Scientist: The target is arsenate reductase (glutaredoxin) from Bacteroidota: MKIYHNPRCRKSRETLQILLDNNIEVDIVEYLKHPLTKKEIKNILKLLGISAKELVRKGEKLFKNLYKGQDFSEEEYVNILFLHPILIERPIVVKYNRAVLGRPPINVLALLDGK

The starting design is a nanobody, numbered sequentially rather than by an antibody scheme: EVQLVESGGGVVQPGGSLRLSCAASGFTISDADLYWYRQAAGIERELIASILGEDYARYVDSVKGRFTISRDNSENTMYLQMNSLRAEDTGLYYCARLDLDALDDDDDGGGSELYWGQGTLVTVSS

Predicted complex (target, then binder):
């Protein structure tokens, strides 16, 4: 399994801890230090089954200050996430062709029940 | 006190080059997330380039291949090398630093915001 992790985020830490407590081998990706490509972001969105707009952390001051009152196309939201990794909602857990947002962290259990 | 000071703006002919500097004080740029924005008259500021984490450079399509962002940790300074300048590149250029909130997780969004310099003017006369 792979976790797109922000160590400063409690839900990200709790989600990782659930995986570790279940003896899961986890590849930890700190996307704020090693930013994702547009292709990786698009793949994550496909696996989550959500739009780029739904993945944006609109509560961040960065988003409000630059983009409030605006709406964008799917590709434009992908560009926003690409250029501003802090705006990517976290954590994201990926197992092969499935992904969940760890919000709440217990959502990750759905990946443990799969075959 | 955190401070960002842009310099290197000026008047240049189309096809020309400029190098902008962003001198930082009050923090160390080595691991900071840093940005270049520009603002043409009557338009909102637009992001043009970023240098993230361990020197991951990113560009909007309109400047990709023409502009290069970099940093010199020994001078505590970020640069924007601008080549093949066009009239539409005219504007006020700002450097910015992302000020991350050190908070534990916040579902309402963090205190992340940009810390701005004063800007330096670039004019590409046609």
């Amino acid at each position: 399994m792979k976790i797109y992790h922000n160590p400063r985020c409690r839900k990200s830490r709790e989600t990782l801890q659930i995986l570790l407590d279940n003896n899961i081998e986890v590849d930890i990706v700190e996307y704020l230090k090693h930013p994702l490509t547009k292709k990786e972001i698009k793949n994550i969105l496909k696996l989550l089954g959500i739009s780029a707009k739904e993945l944006v952390r609109k509560g961040e001051k960065l988003f409000k200050n630059l983009y409030k009152g605006q709406d964008f196309s799917e590709e434009e939201y992908v560009n926003i996430l690409f250029l501003h990794p802090i705006l990517i909602e976290r954590p994201i857990v990926v197992k092969y062709n499935r992904a969940v947002l760890g919000r709440p962290p217990i959502n990750v259990l759905a990946l443990l029940d799969g075959k | 006190e955190v401070q960002l000071v842009e310099s290197g703006g000026g008047v240049v002919q189309p096809g020309g080059s400029l190098r902008l500097s962003c001198a930082a004080s009050g923090f160390t740029i080595s691991d900071a997330d840093l940005y270049w924005y520009r603002q043409a008259a009557g338009i909102e500021r637009e992001l043009i380039a970023s240098i993230l984490g361990e020197d991951y450079a990113r560009y909007v399509d309109s400047v990709k291949g023409r502009f290069t962002i970099s940093r010199d940790n020994s001078e505590n300074t970020m640069y924007l090398q601008m080549n093949s300048l066009r009239a539409e590149d005219t504007g006020l250029y700002y450097c910015a630093r992302l000020d991350l909130d050190a908070l534990d997780d916040d579902d309402d969004g963090g205190g992340s915001e940009l810390y701005w310099g004063q800007g330096t003017l670039v004019t590409v006369s046609s």

How does it sit?

Colleague: Its CDR2 lies against target H34, P35 and P85 and reaches L36 and F82. Framework Y37 and L47 rest on target L66, L83 and H84. CDR3 covers target L62 and I86 and forms salt bridges with target K11 and K61. All the structures and binding effects here are predictions, as none of these binders has been made or tested.

Scientist: What does R58Y/E113D do?

Colleague: Binder R58 hydrogen-bonds to the backbone of target P35, L36 and F82, while E113 pairs with target K61. Predicted affinity decreases. The model cannot place this design reliably, so there are no new contacts to interpret, and either mutation could be responsible.

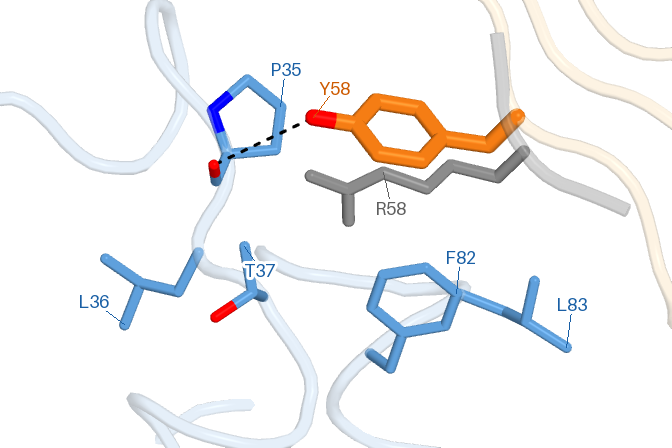
R58Y is shown with the old side chain in gray, the new in orange, and target P35, L36, T37, F82 and L83 in blue. Only one of the repeated predictions is pictured each time, with dashes for its possible hydrogen bonds; the text goes by what most predictions agree on, which may be fewer bonds.

Scientist: And E113D alone, shortening the partner of target K61?

Colleague: The predicted effect is positive, making this the best design so far. D113 gives up the salt bridge but still touches target K61 and hydrogen-bonds to target N65. Binder G110 gains a backbone bond with target K61 and W116 meets target L66, though S112 loses a bond to target E60. The shorter side chain may let the loop settle closer. This also implicates R58Y in the previous loss.

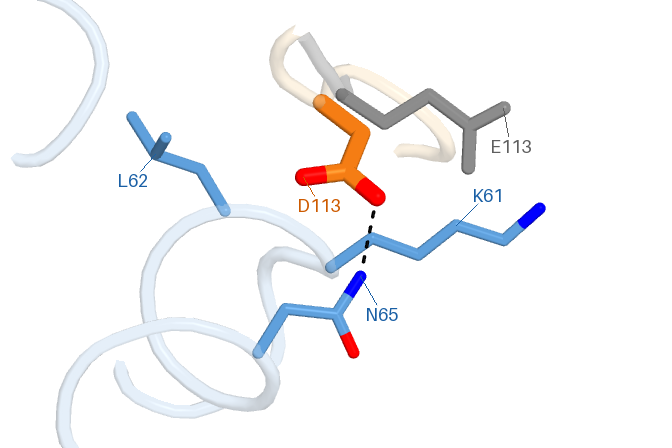
E113D is shown with target K61, L62 and N65.

Scientist: Keeping E113D, what about L114V?

Colleague: Binder L114 lies against target L62 and L66. With valine, predicted affinity decreases. It reaches only L62, and although D113 regains the salt bridge, the loop loses hydrogen bonds to target K61, L62 and N65. Valine is probably too short to span this hydrophobic patch.

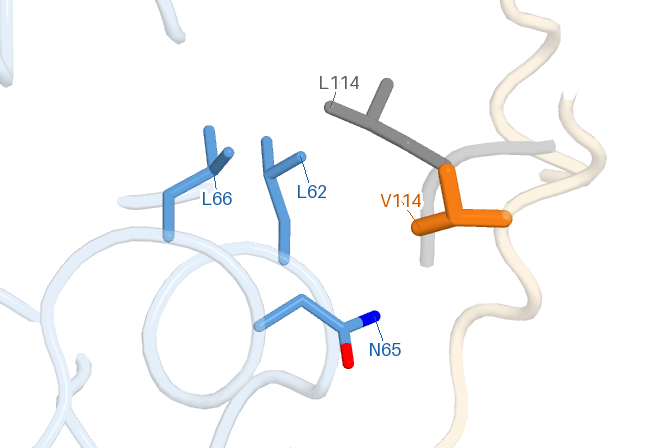
L114V is shown with target L62, N65 and L66.

Scientist: How does L52D/S112T fare?

Colleague: Binder L52 rests on target P35 and P85, and S112 shares a backbone hydrogen bond with target L62. The predicted effect is strongly negative, and no dependable binding pose emerges. Burying a charge against two prolines could be costly, as could branching at 112, but the pair does not separate them.

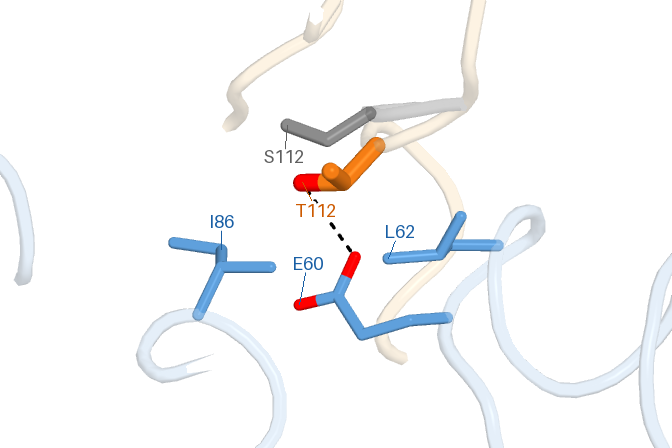
S112T is shown with target E60, L62 and I86.

Scientist: What happens with S50T/L103D?

Colleague: Binder S50 only grazes target L83, as L103 does target R8. Predicted affinity increases greatly, so both join E113D in the best design so far. T50 still just brushes L83, and D103 has no lasting contact. Elsewhere, binder E54 gains a backbone bond with target K33 and contact with target H34, and S112 gains a backbone bond to target E60. Contacts from L47 to target H84 and W116 to target L66 disappear. The mutated residues' own contacts don't explain the gain; either might act through loop shape.

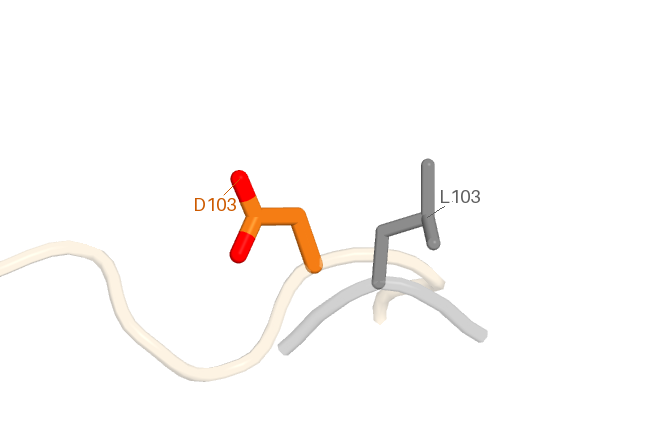
L103D is shown with no target residue near enough to draw.

Scientist: From that design, what does G53H/S112D do?

Colleague: Binder G53 skims target L32 and K33, while S112 makes backbone bonds with target E60 and L62. Predicted affinity decreases sharply. H53 presses against target K33, and binder E54 loses both its contacts. D112 keeps the backbone bonds and touches target I86, but puts a negative charge beside target E60. Crowding and repulsion are both plausible.

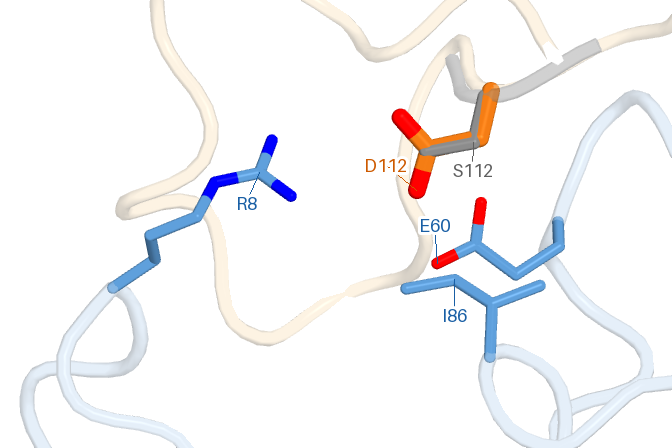
S112D is shown with target R8, E60 and I86.

Scientist: And L100I, where the leucine touches target R8 and I86?

Colleague: Predicted affinity is essentially unchanged, so leucine stays. Isoleucine keeps the contact with R8 and loses I86, suggesting that this particular contact is dispensable.

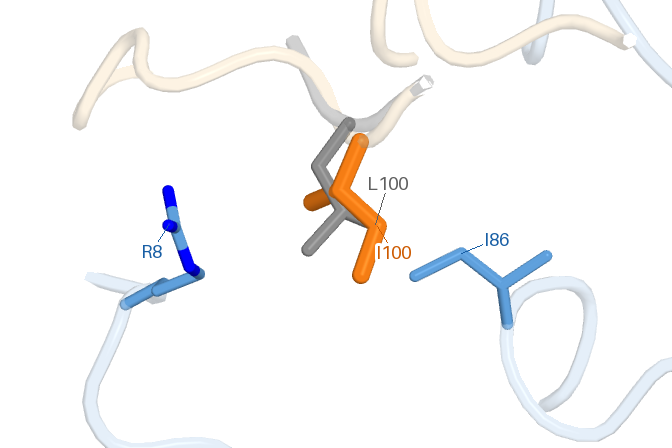
L100I is shown with target R8 and I86.

Scientist: What about Y35H/L114Y?

Colleague: Binder Y35, in CDR1, lightly touches target L83 and H84, and L114 now rests on target L62. The pair has a large negative predicted effect. H35 has no stable contact, while Y114 still meets L62. Binder L100 gains a backbone bond to target R8, and E54 leaves target H34. These modest shifts hardly explain so large a loss.

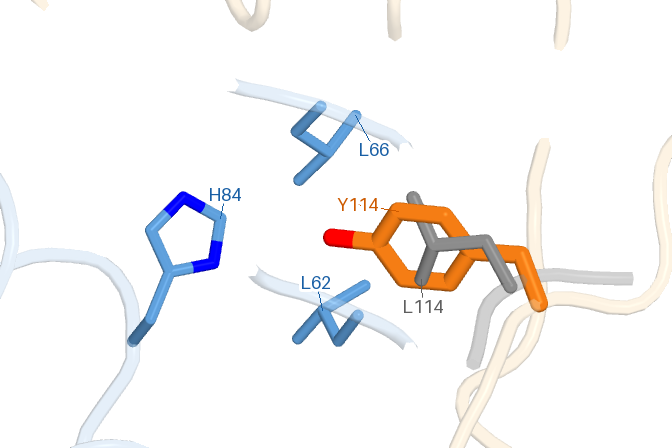
L114Y is shown with target L62, L66 and H84.

Scientist: Suppose L114Y comes with D99Y instead?

Colleague: Binder D99 has no consistent target contact, and L114 again starts on target L62. The predicted effect is neutral, and neither is kept. Y99 also finds no partner, while Y114 spans target L62 and L66. Some contacts with target R8, H34 and E60 drop away. Tyrosine thus seems tolerable at 114, at least alongside D99Y.

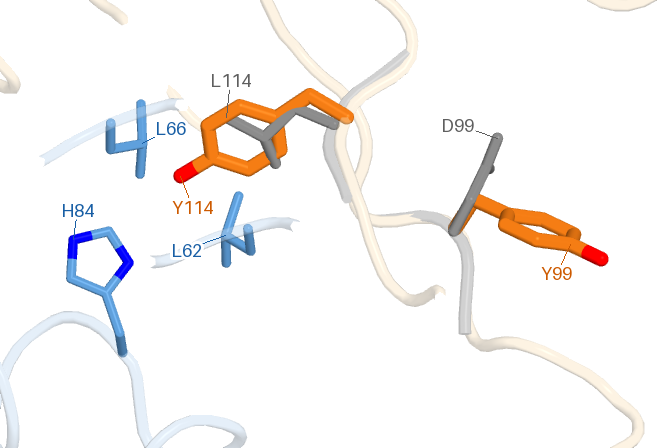
L114Y and D99Y are shown with target L62, L66 and H84.

Scientist: What does Y35H do alone, at the edge of target L83 and H84?

Colleague: Predicted affinity decreases, though less than when paired with L114Y. Histidine grazes only H84. Binder D104 gains a backbone bond with target R8, but those from E54 to target K33 and S112 to target E60 are lost. The tyrosine may support the neighbouring loops despite scarcely touching the target itself.

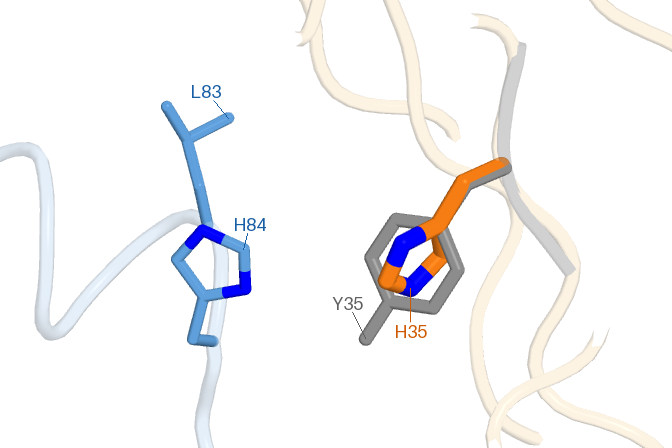
Y35H is shown with target L83 and H84.

Scientist: How about S112F?

Colleague: The serine makes those backbone bonds with target E60 and L62, and replacing it has a negative predicted effect. F112 keeps the L62 bond and reaches target I86, but loses E60. Binder L100 comes off target R8 and I86, and E54 off target H34. The ring probably wins its contact by displacing a neighbour.

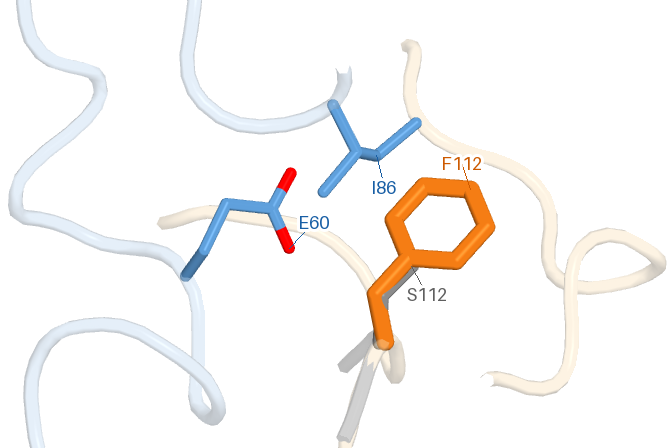
S112F is shown with target E60 and I86.

Scientist: And L34M/L100I?

Colleague: Binder L34 makes no regular target contact, while L100 lies against target R8 and I86. Predicted affinity holds about level, and the pair is not adopted. M34 stays out of contact, I100 merely brushes R8, and binder D105 lets go of target R10. This part of CDR3 appears to have some leeway.

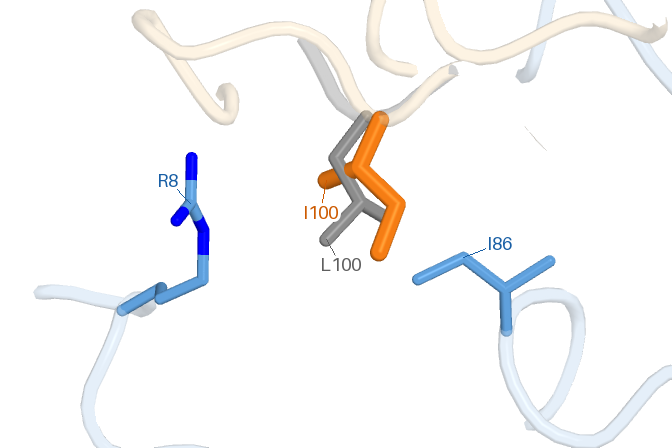
L100I is shown beside target R8 and I86.

Scientist: What about L34M by itself, away from the target?

Colleague: There is no appreciable predicted change, so L34 remains. Methionine doesn't engage the target either, and presumably one hydrophobic side chain simply substitutes for another within the fold.

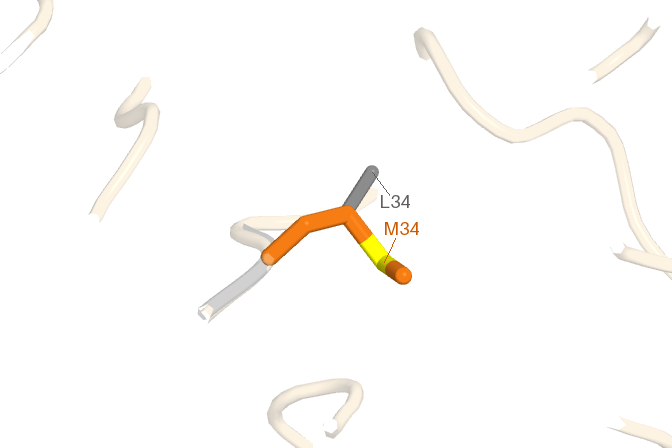
L34M is shown with no target residue near enough to draw.

Scientist: What does R58D do?

Colleague: Binder R58 bonds to the backbone of target P35, L36 and F82 and lies against P35 and F82. Predicted affinity decreases steeply, and the design has no reliable placement. Arginine can donate hydrogen bonds to several backbone carbonyls at once. Neither aspartate nor tyrosine can reproduce that, which would fit both designs mutated here.

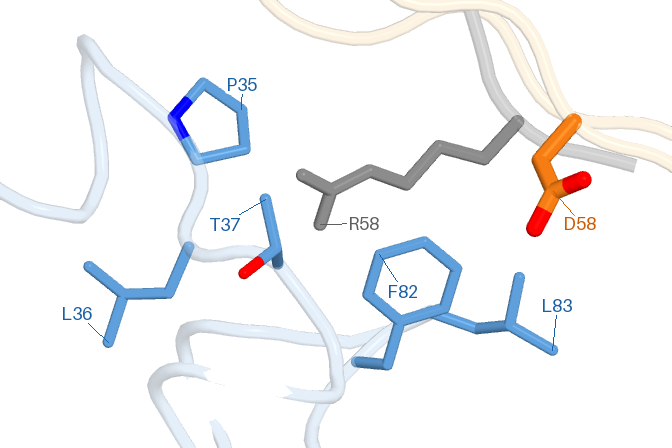
R58D is shown with target P35, L36, T37, F82 and L83.

Scientist: How does Y35I/D101E compare?

Colleague: Binder Y35 skims target L83 and H84, and D101 has a backbone bond to target R8. The predicted effect is negative. I35 meets target L62, while E101 only grazes R8. The framework gains contacts with target L66, Q70 and H84, but E54 loses target K33 and H34, and D105 its bond to target R10. The binder may shift toward its framework at the loops' expense, through either mutation.

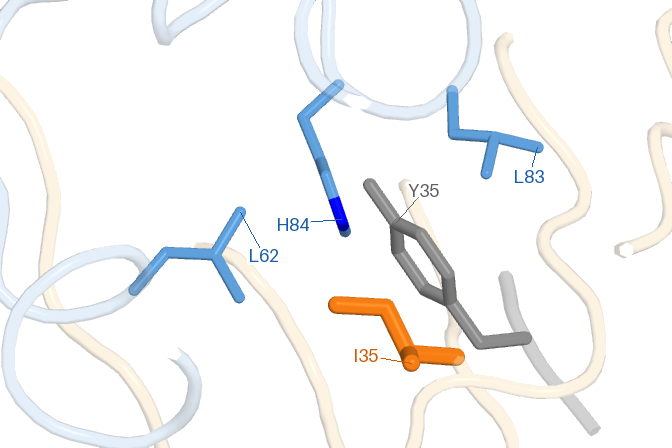
Y35I is shown with target L62, L83 and H84.

Scientist: And G53L/D107E?

Colleague: Binder G53 lies just beside target L32 and K33, and D107 forms salt bridges with target K11 and R103. Here predicted affinity decreases. L53 contacts K33, but E54 loses its contacts and Y56 its bond to target H34. E107 holds neither salt bridge. The disruption at E54 echoes the G53H design, suggesting little room at 53, although the lost charge pairs could matter as much.

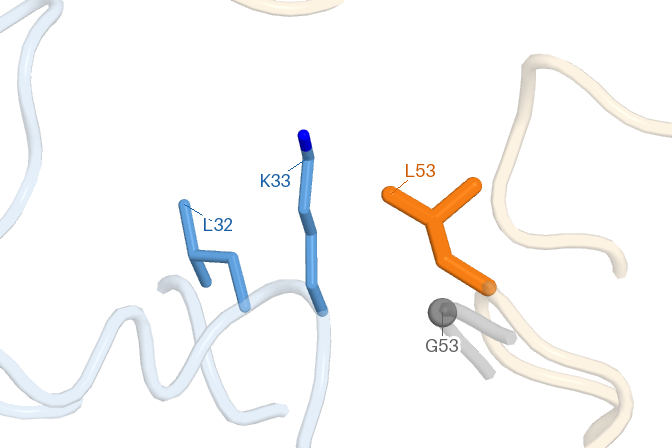
G53L is shown with target L32 and K33.

Scientist: What about Y35M/G111R?

Colleague: Both original residues make only glancing contact, Y35 with target L83 and H84, and G111 with target E60 and K61. The predicted effect is strongly negative. M35 has no persistent contact, R111 remains marginal, and binder D106 gains a salt bridge with target R10. The contacts don't explain the loss; removing the tyrosine's support or the glycine's flexibility might.

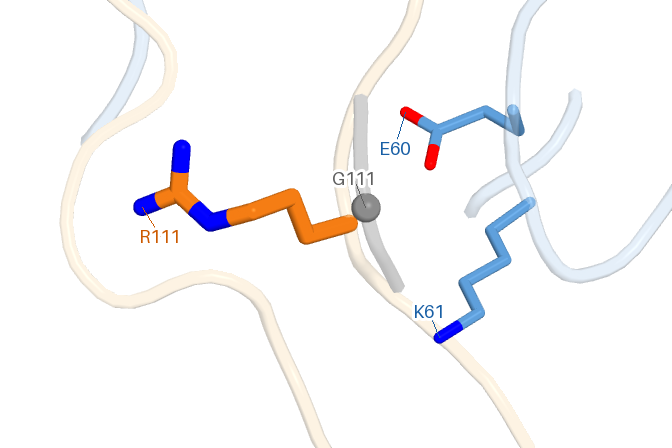
G111R is shown with target E60 and K61.

Scientist: Which design is best overall?

Colleague: The one carrying S50T/L103D/E113D: EVQLVESGGGVVQPGGSLRLSCAASGFTISDADLYWYRQAAGIERELIATILGEDYARYVDSVKGRFTISRDNSENTMYLQMNSLRAEDTGLYYCARLDLDADDDDDDGGGSDLYWGQGTLVTVSS

Its predicted affinity is far above the starting design's, with moderate confidence in the modelled interface.

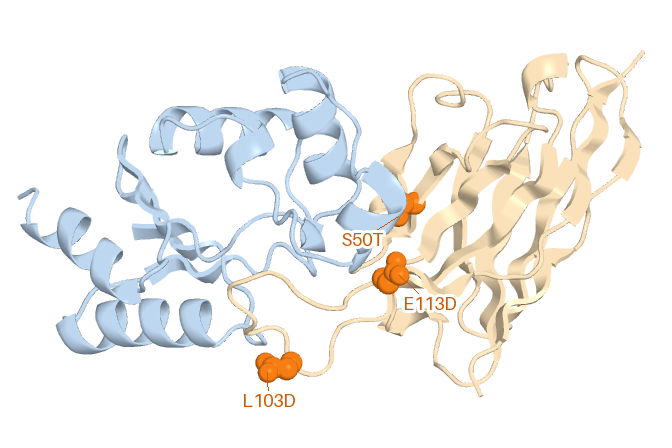
The final complex is shown with the target in pale blue, the binder in pale orange, and the S50T, L103D and E113D side chains as orange spheres.

Scientist: So what does this target want from a binder?

Colleague: In CDR2, the predictions favor arginine at 58 to bond with the target backbone, hydrophobic L52 and aromatic Y56 around target P35, and the backbone of E54 against target K33. Framework Y37 and L47 cover target L66 and L83.

In CDR3, they favor acidic side chains facing the target's basic ones: binder D104 with target R90, D105 with R13, and D107 with K11 and R103. These pairings are modelled but not isolated by any mutation. Binder L98, L100 and L114 cover target I86 and L62, with isoleucine tolerated at 100. Small G110 and S112 make backbone bonds along target E60 to L62, and aspartate is preferred to glutamate at 113. T50 and D103 are favored as a pair.

The predictions argue against replacing binder R58 or Y35, shortening L114 to valine, or enlarging S112. On the weaker evidence of paired mutations, they also discourage an acid at 52, bulk at 53 or 111, and longer acids at 101 or 107.